# Fitting a nanobody to ribonuclease VapC

Much of this site on VapC, a ribonuclease from the Terrabacteria group, is a helical surface where tryptophan and leucine lie among histidine, serine and glutamate. Loops carrying both kinds of charge run alongside. A binder has to cover the greasy side chains while finding partners for the polar groups it buries with them.

The target sequence: MTSAREVLVIDASAVVAALVDTSSRGSWAEHLLLHPLAAPHLLDVEVTSSLRRAVATGALPPAAAADALDRFDELSIDRFPFRPFSTRIWSLRSAVSSYDAWYVAVAEALGAPLATLDRRLAGSPGPRCEFLVP

The starting nanobody: EVQLVESGGGLVQPGGSLRLSCTTSTSLDNIAVAGWYRQAPGKQRELVASIIKGRMIAYADSMKGRFTISRDNARNTVFLEMNNLTTEDTAVYYCNALVEGGSGLYEDYWGQGTQVTVSS

Backbone model:
């Protein structure tokens, strides 16, 4: 009999760390990938954009970024559209960016923690979800 | 420096069970993440089970409910119970822990590994 696994909402900072970061932050993030994962559709754009920037600045070779995108495509992540969360996202406008608020709203709706490397987001007033940070 | 010592590996027939232990030299309260990796010959090391903040447990999908990670805080020990083993589970199993160092930085620790061999 299989025990139910706790769902995590995961943001781009944690995904990118799991895929490309060889430090302890990457090790921490890798453990997240065993969980059932959820994210806004925004995740795909943010991961792609982060890898694009890493290549453009020389922080990551183009081949490594391509490999990371392939591995990202293999992750099973439930995606959530914006519209059901638009009211909650707007209500958070004075505490967090709308980009971050979408992740927060998904986490709140699922009753799931939001995993992120962003300690400032995790300490923000307004969100009602639990955070997982390194 | 934190030390992790694995035990409990060995030779087992298909369908059998083993319980791996990882004893840590630090309190489990100091461990932010603990898990078990395995590495089969010619393959990359893969994460098979994880426990985050002592309570959030997950397994690789390939385990199909056959593995259970748990901990005993009094003995500073993390366990992996493996049931219904198949030859595909043959690998060296490694305990991994991320321990908070000074200034909020995590340090990544690994055991030396314990061999699990599933053979008829």
């Amino acid at each position: 009999m299989t025990s139910a696994r706790e769902v995590l909402v995961i943001d781009a900072s944690a995904v990118v760390a799991a895929l490309v970061d060889t430090s302890s932050r990457g090790s921490w993030a890798e453990h997240l990938l065993l969980h059932p994962l959820a994210a806004p559709h925004l995740l795909d754009v943010e991961v792609t954009s982060s890898l694009r920037r890493a290549v453009a600045t020389g922080a990551l070779p183009p081949a490594a970024a391509a490999d990371a995108l392939d591995r990202f495509d293999e992750l099973s992540i439930d995606r959530f559209p914006f519209r059901p969360f638009s009211t909650r996202i707007w209500s958070l406008r004075s505490a967090v960016s709308s980009y971050d608020a979408w992740y927060v709203a998904v986490a709140e709706a699922l009753g799931a923690p939001l995993a992120t490397l962003d300690r400032r987001l995790a300490g923000s007033p307004g969100p009602r979800c639990e955070f997982l940070v390194p | 420096e934190v030390q992790l010592v694995e035990s409990g590996g060995g030779l087992v027939q298909p369908g059998g069970s083993l319980r791996l232990s990882c004893t840590t030299s630090t309190s489990l309260d100091n461990i932010a993440v603990a898990g078990w990796y395995r590495q089969a010959p010619g393959k990359q090391r893969e994460l098979v089970a994880s426990i985050i903040k002592g309570r959030m447990i997950a397994y690789a999908d390939s385990m199909k409910g056959r593995f259970t990670i748990s901990r005993d805080n009094a003995r500073n020990t993390v366990f992996l119970e493996m049931n219904n083993l198949t030859t595909e589970d043959t690998a060296v199993y490694y305990c991994n822990a991320l321990v908070e160092g000074g200034s909020g930085l995590y340090e990544d620790y690994w055991g030396q590994g314990t061999q699990v061999t599933v053979s008829s």

Numbering runs sequentially along each chain, with no antibody scheme. All structures and effects here come from a prediction model's assessment of the interface, and none is measured.

At the start, the nanobody surrounds target H31 with V33, L47, S50, I52 and N96. Its CDR2 loop reaches target R5, E6, E130 and L132, while CDR3 lies over target S24, S27 and W28. This design is the current lead, and each candidate is built from and compared with the lead of the moment. Substitutions always refer to the nanobody.

1. With G35→M + I57→Y + Y59→F, computed binding goes down sharply, and the model cannot place the nanobody reliably. In the lead, G35 in CDR1 just grazes target H31, and I57 in CDR2 brushes target R5, E6 and H35. Larger side chains may crowd these spots. Y59 hydrogen-bonds to target R5 through its backbone, which phenylalanine could also do, so that contact offers no obvious explanation.

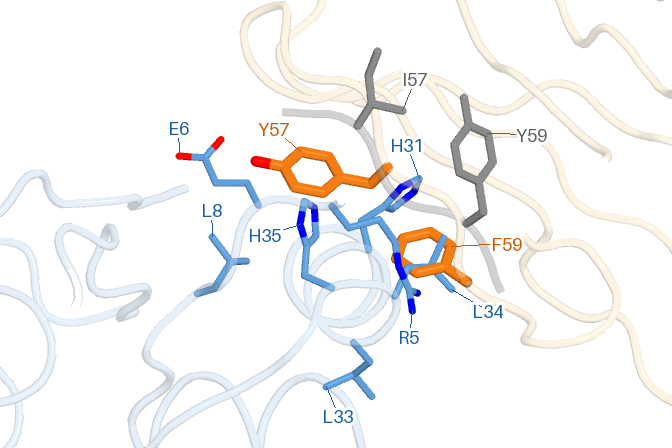
Y59→F and I57→Y overlaid on the earlier pose near target R5, E6 and H35, with old side chains gray, new ones orange and target residues blue. These views use one predicted model apiece and draw its polar contacts as dashes; the discussion ignores those that don't recur across predictions.

2. R55→P + M56→Y sends computed binding down. Tyrosine keeps methionine's contact with target L132 and trades E6 for L8 and P113, a hydrophobic patch that should suit a ring. Proline, however, gives up R55's salt bridge to target E130, and the bridge from nanobody D61 to target R5 disappears too. Those lost charge pairs plausibly outweigh the new packing.

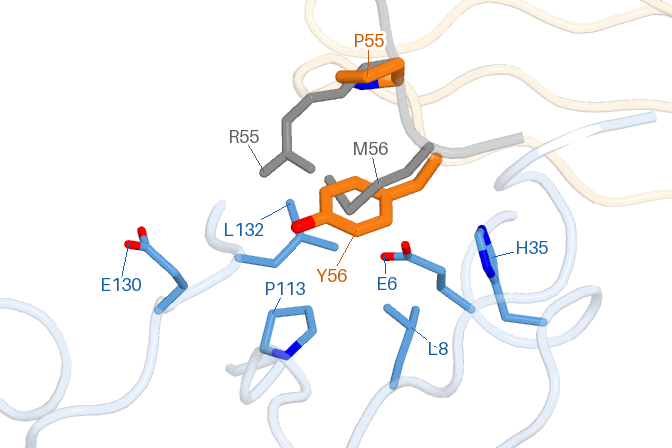
M56→Y and R55→P with target L8, P113, E130 and L132.

3. K53→L + M56→I + G101→Q brings a steep fall in computed binding and leaves the pose uncertain. Nanobody K53 and M56 both rest against target L132 in the lead, while G101 in CDR3 has no lasting contact. Isoleucine branches close to the backbone and may lack methionine's reach, though its effect cannot be separated from the others.

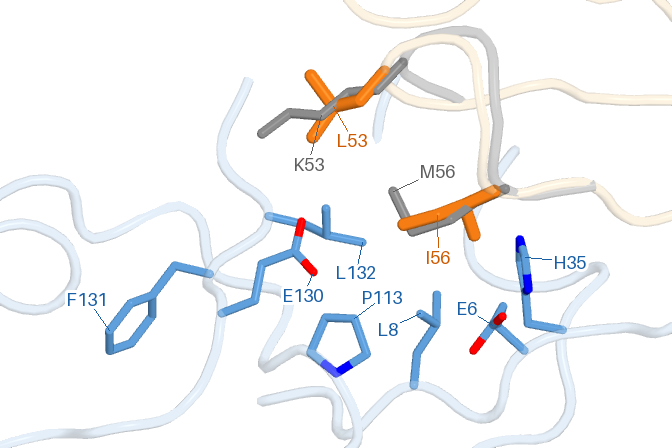
M56→I and K53→L near target E6, F131 and L132.

4. After D29→S + M56→F, computed binding holds about level, and the lead stays. Position 29 in CDR1 remains away from the target. Phenylalanine keeps the contacts with target E6 and L132 and adds P113, while nanobody V33 picks up target W28. A ring evidently fits at 56, although the extra contacts bring no clear gain here.

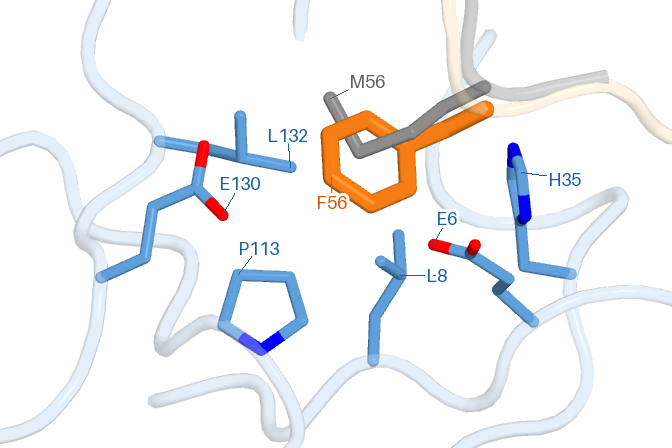
M56→F among target E6, P113 and L132.

5. For K53→S + L98→T + E107→Q, computed binding goes far down, with no dependable pose. Nanobody E107 has no regular partner in the lead, but K53 leans on target L132 and L98 in CDR3 covers target S27 and W28. Threonine would bring a hydroxyl to that tryptophan in place of a purely hydrocarbon side chain, which is one possible cost.

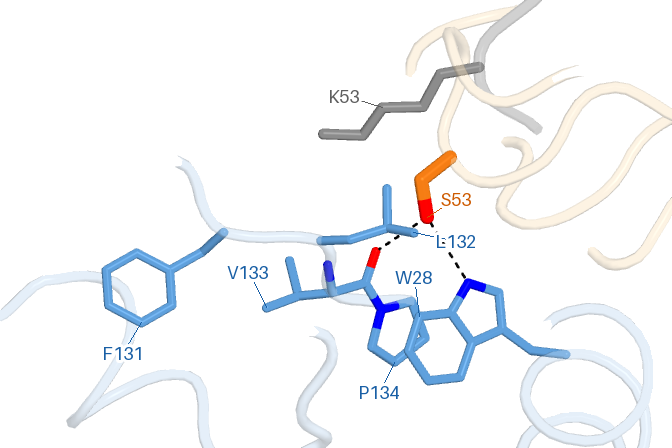
K53→S near target W28, L132 and P134.

6. Computed binding goes down with K53→L + I57→T + Y59→L. Leucine at 53 loses touch with target L132, T57 only skims target H35, and L59 lacks the backbone hydrogen bond to target R5. Nearby, nanobody I52 shifts from target H31 to H35, M56 yields L132 to R55, and D61 loses its salt bridge to R5. The pattern suggests that CDR2 as a whole sits less well.

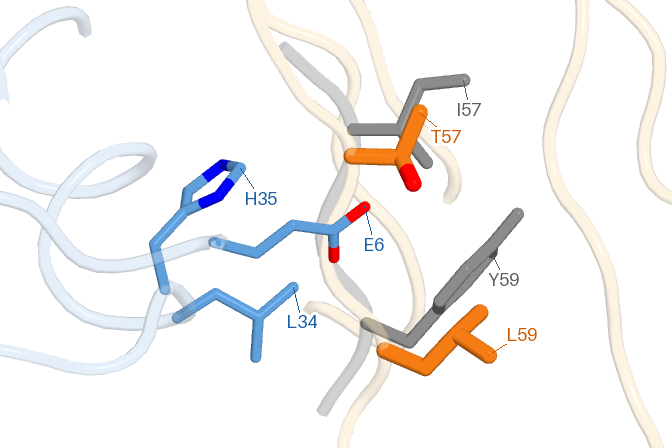
I57→T and Y59→L beside target E6, L34 and H35.

7. The pair Y59→F + L98→A takes computed binding down a long way, and no trustworthy complex emerges. Alanine is probably too short to cover target S27 and W28 as leucine does. But removing Y59's hydroxyl, beside the backbone link to target R5, is also part of candidate 1, so either substitution could be responsible.

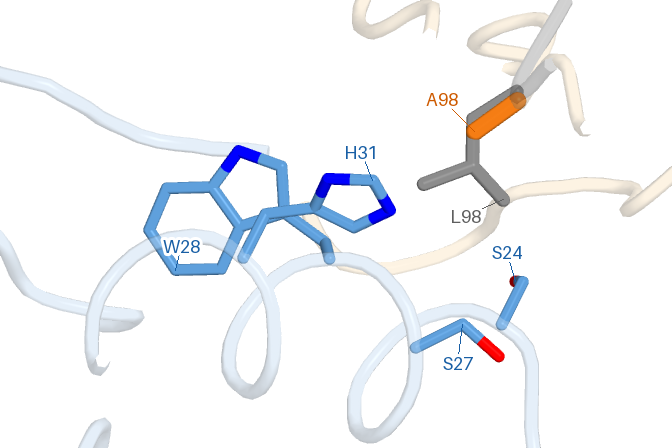
L98→A overlaid on the earlier pose near target S27, W28 and H31.

8. Under S50→H + L98→Q, computed binding drops heavily and the docking becomes unreliable. S50 in CDR2 sits against target H31 and hydrogen-bonds to it, probably leaving little space for a second histidine ring. Glutamine at 98 would also put a polar amide where leucine meets target W28. Both are plausible liabilities.

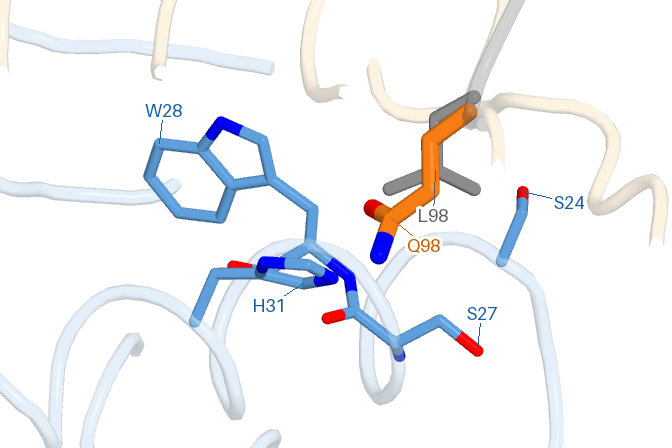
L98→Q overlaid on the earlier pose near target S24, S27 and W28.

9. M56→T + A58→H pushes computed binding far down, again without a settled pose. The methyl group of A58 in CDR2 is tucked among target R5, L34 and H35, where histidine may not fit. Threonine, short and branched like the isoleucine tried earlier, may fail to span target E6 and L132 as methionine does.

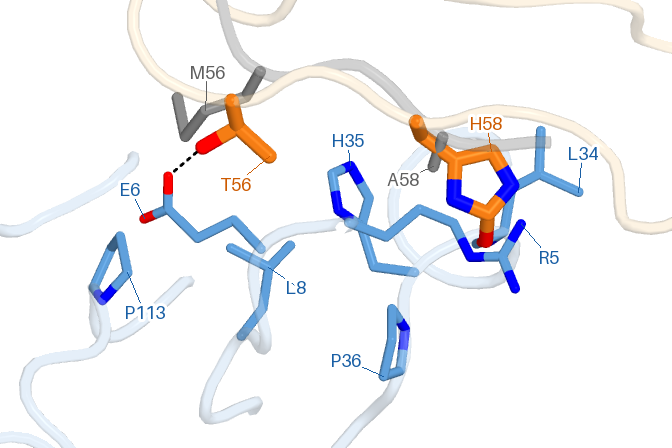
A58→H and M56→T near target R5, E6, L34 and H35.

10. With A34→L + I52→L + A58→Y, computed binding goes down steeply, and the model is unsure where the nanobody belongs. In the lead, A34 in CDR1 lightly touches target H31 and I52 presses against it, so those substitutions could reshape its surroundings. Tyrosine is another ring in A58's snug spot against target L34 and H35, making crowding a reasonable suspicion.

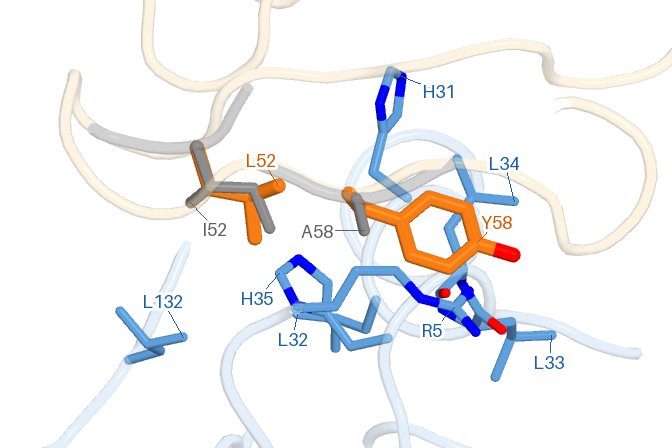
A58→Y and I52→L overlaid on the earlier pose near target H31, L34 and H35.

11. V33→A + K53→A + L98→V sends computed binding up, and all three substitutions enter the current lead. A33 still meets target H31 and V98 still covers target S27 and W28, while A53 only grazes target L132. Elsewhere, nanobody I52 gains target L32, M56 gains P113, and Y106 forms a hydrogen bond to R119. Trimming these side chains may let the surfaces settle together, though none can take sole credit. Valine is wholly nonpolar, unlike threonine and glutamine, and offers more surface than alanine, which could explain its fit at 98.

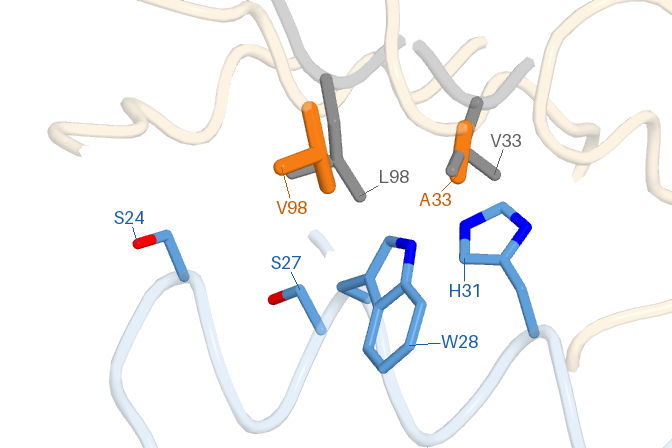
L98→V and V33→A with target S27, W28 and H31.

12. G35→I + Y59→F drives computed binding far down from the new lead, and the pose becomes doubtful. Isoleucine adds bulk where glycine only brushes target H31, and phenylalanine again alters the residue whose backbone bonds to target R5. Because both positions also change together in candidate 1, the two effects remain entangled.

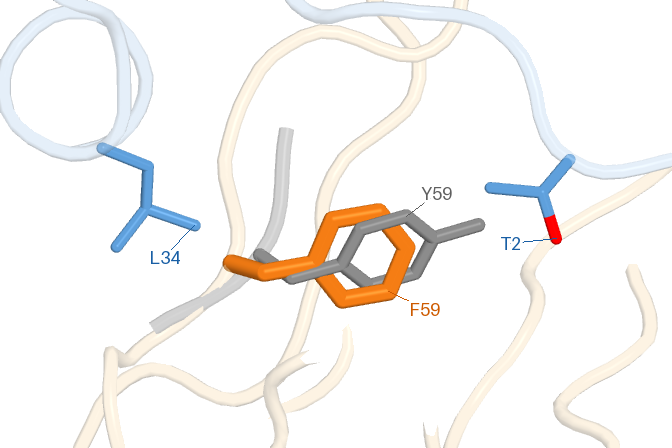
Y59→F overlaid on the earlier pose near target T2 and L34.

13. Computed binding goes up with A34→V + E100→Q + S103→P, which becomes the current lead. V34 remains at the fringe of target H31. In CDR3, E100 has no stable partner, but Q100 hydrogen-bonds to the backbone of target P134. That residue ends the chain, so a neutral amide may suit its carboxylate better than another negative charge. P103 edges up to target R119 and may stiffen the loop. Nanobody Y106 exchanges its R119 contacts and its hydrogen bond to P134 for packing against target S24 and R25. The gain belongs to the set.

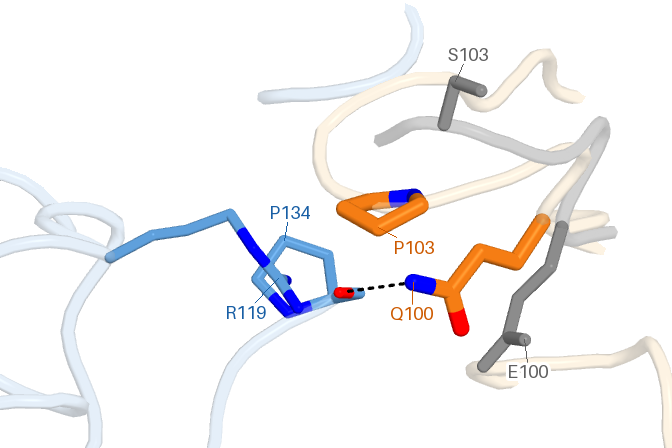
E100→Q and S103→P with target R119 and P134.

14. With M56→F + G101→L, computed binding goes up, and both substitutions are carried forward. Methionine by now touches target E6, L8, H35, P113 and L132. Phenylalanine keeps all but H35, which nanobody I52 takes up, while position 101 stays clear of the target. A flat ring may fill this largely hydrophobic patch better. Yet the same substitution brings no gain in candidate 4, so the altered surroundings or L101 may matter.

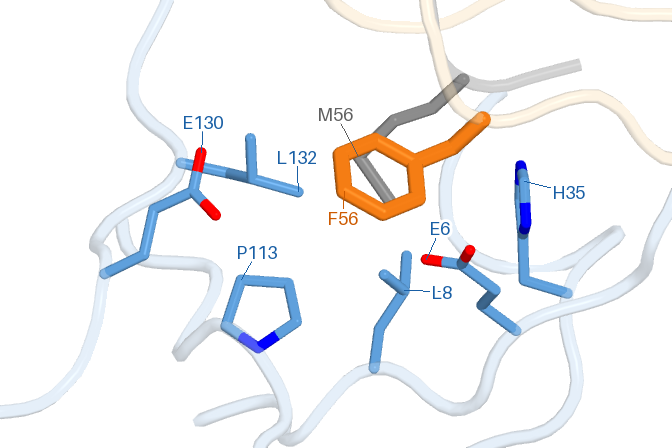
M56→F among target E6, L8, P113 and L132.

15. S50→T + D108→L takes computed binding down, and neither is kept. Threonine preserves the hydrogen bond to target H31 and adds contact with L34. Leucine in CDR3 still lies against target S24 and S27 but cannot make aspartate's hydrogen bond to S27. Losing that polar partner is the likelier cost, even though nanobody I52 gains target L132 and F56 gains packing and a backbone hydrogen bond with H35.

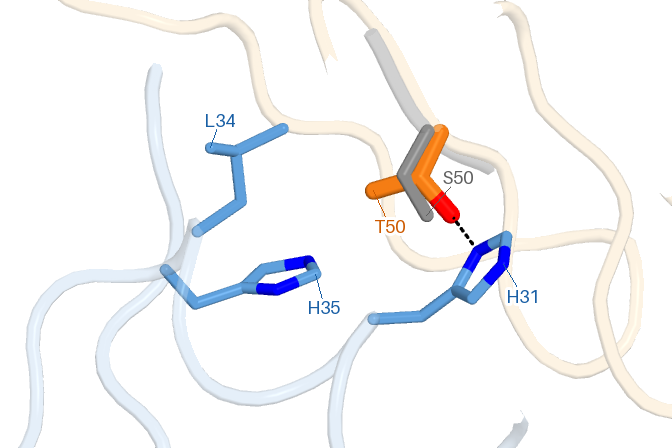
S50→T beside target H31, L34 and H35.

Candidate 14 is the best design overall, with a confidently modelled interface and computed binding far above the start. It carries V33→A + A34→V + K53→A + M56→F + L98→V + E100→Q + G101→L + S103→P.

The final sequence: EVQLVESGGGLVQPGGSLRLSCTTSTSLDNIAAVGWYRQAPGKQRELVASIIAGRFIAYADSMKGRFTISRDNARNTVFLEMNNLTTEDTAVYYCNAVVQLGPGLYEDYWGQGTQVTVSS

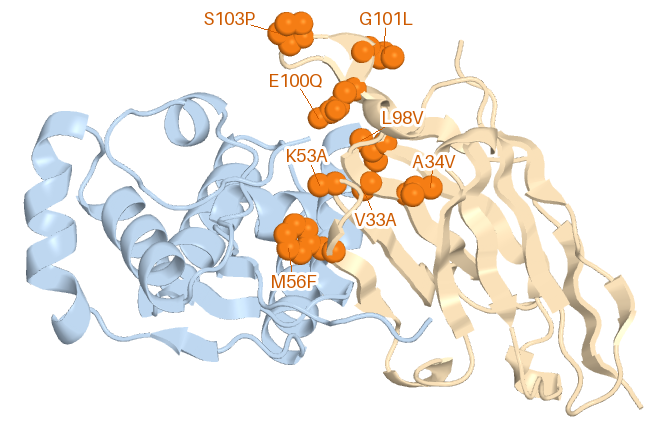
The final complex, with the target pale blue, the nanobody pale orange and side chains that differ from the start as orange spheres.

So what does VapC want from a binder? The predictions favor a close fit around target H31, with nanobody S50 and N96 supplying hydrogen bonds and A33, L47 and I52 supplying nonpolar walls. They favor a medium-sized hydrophobic residue at nanobody 98, valine in the best design, over target S27 and W28. At nanobody 56, methionine or phenylalanine suits the patch formed by target L8, P113 and L132.

Around that core, the favored designs keep their polar links: nanobody Y37 to target E30, R55 to E130, D108 to S27, and the backbones of Y59 and Y106 to R5 and S24. A neutral glutamine at nanobody 100 appears to suit target P134.

The predictions disfavor added bulk at nanobody 35 and 58, a ring at 50, short branched residues at 56, polar or tiny ones at 98, and replacement of Y59. Each warning comes from combined substitutions, so none is established alone. Extra packing also tends to lose out in these models when it comes at the expense of a salt bridge or a well-placed hydrogen bond.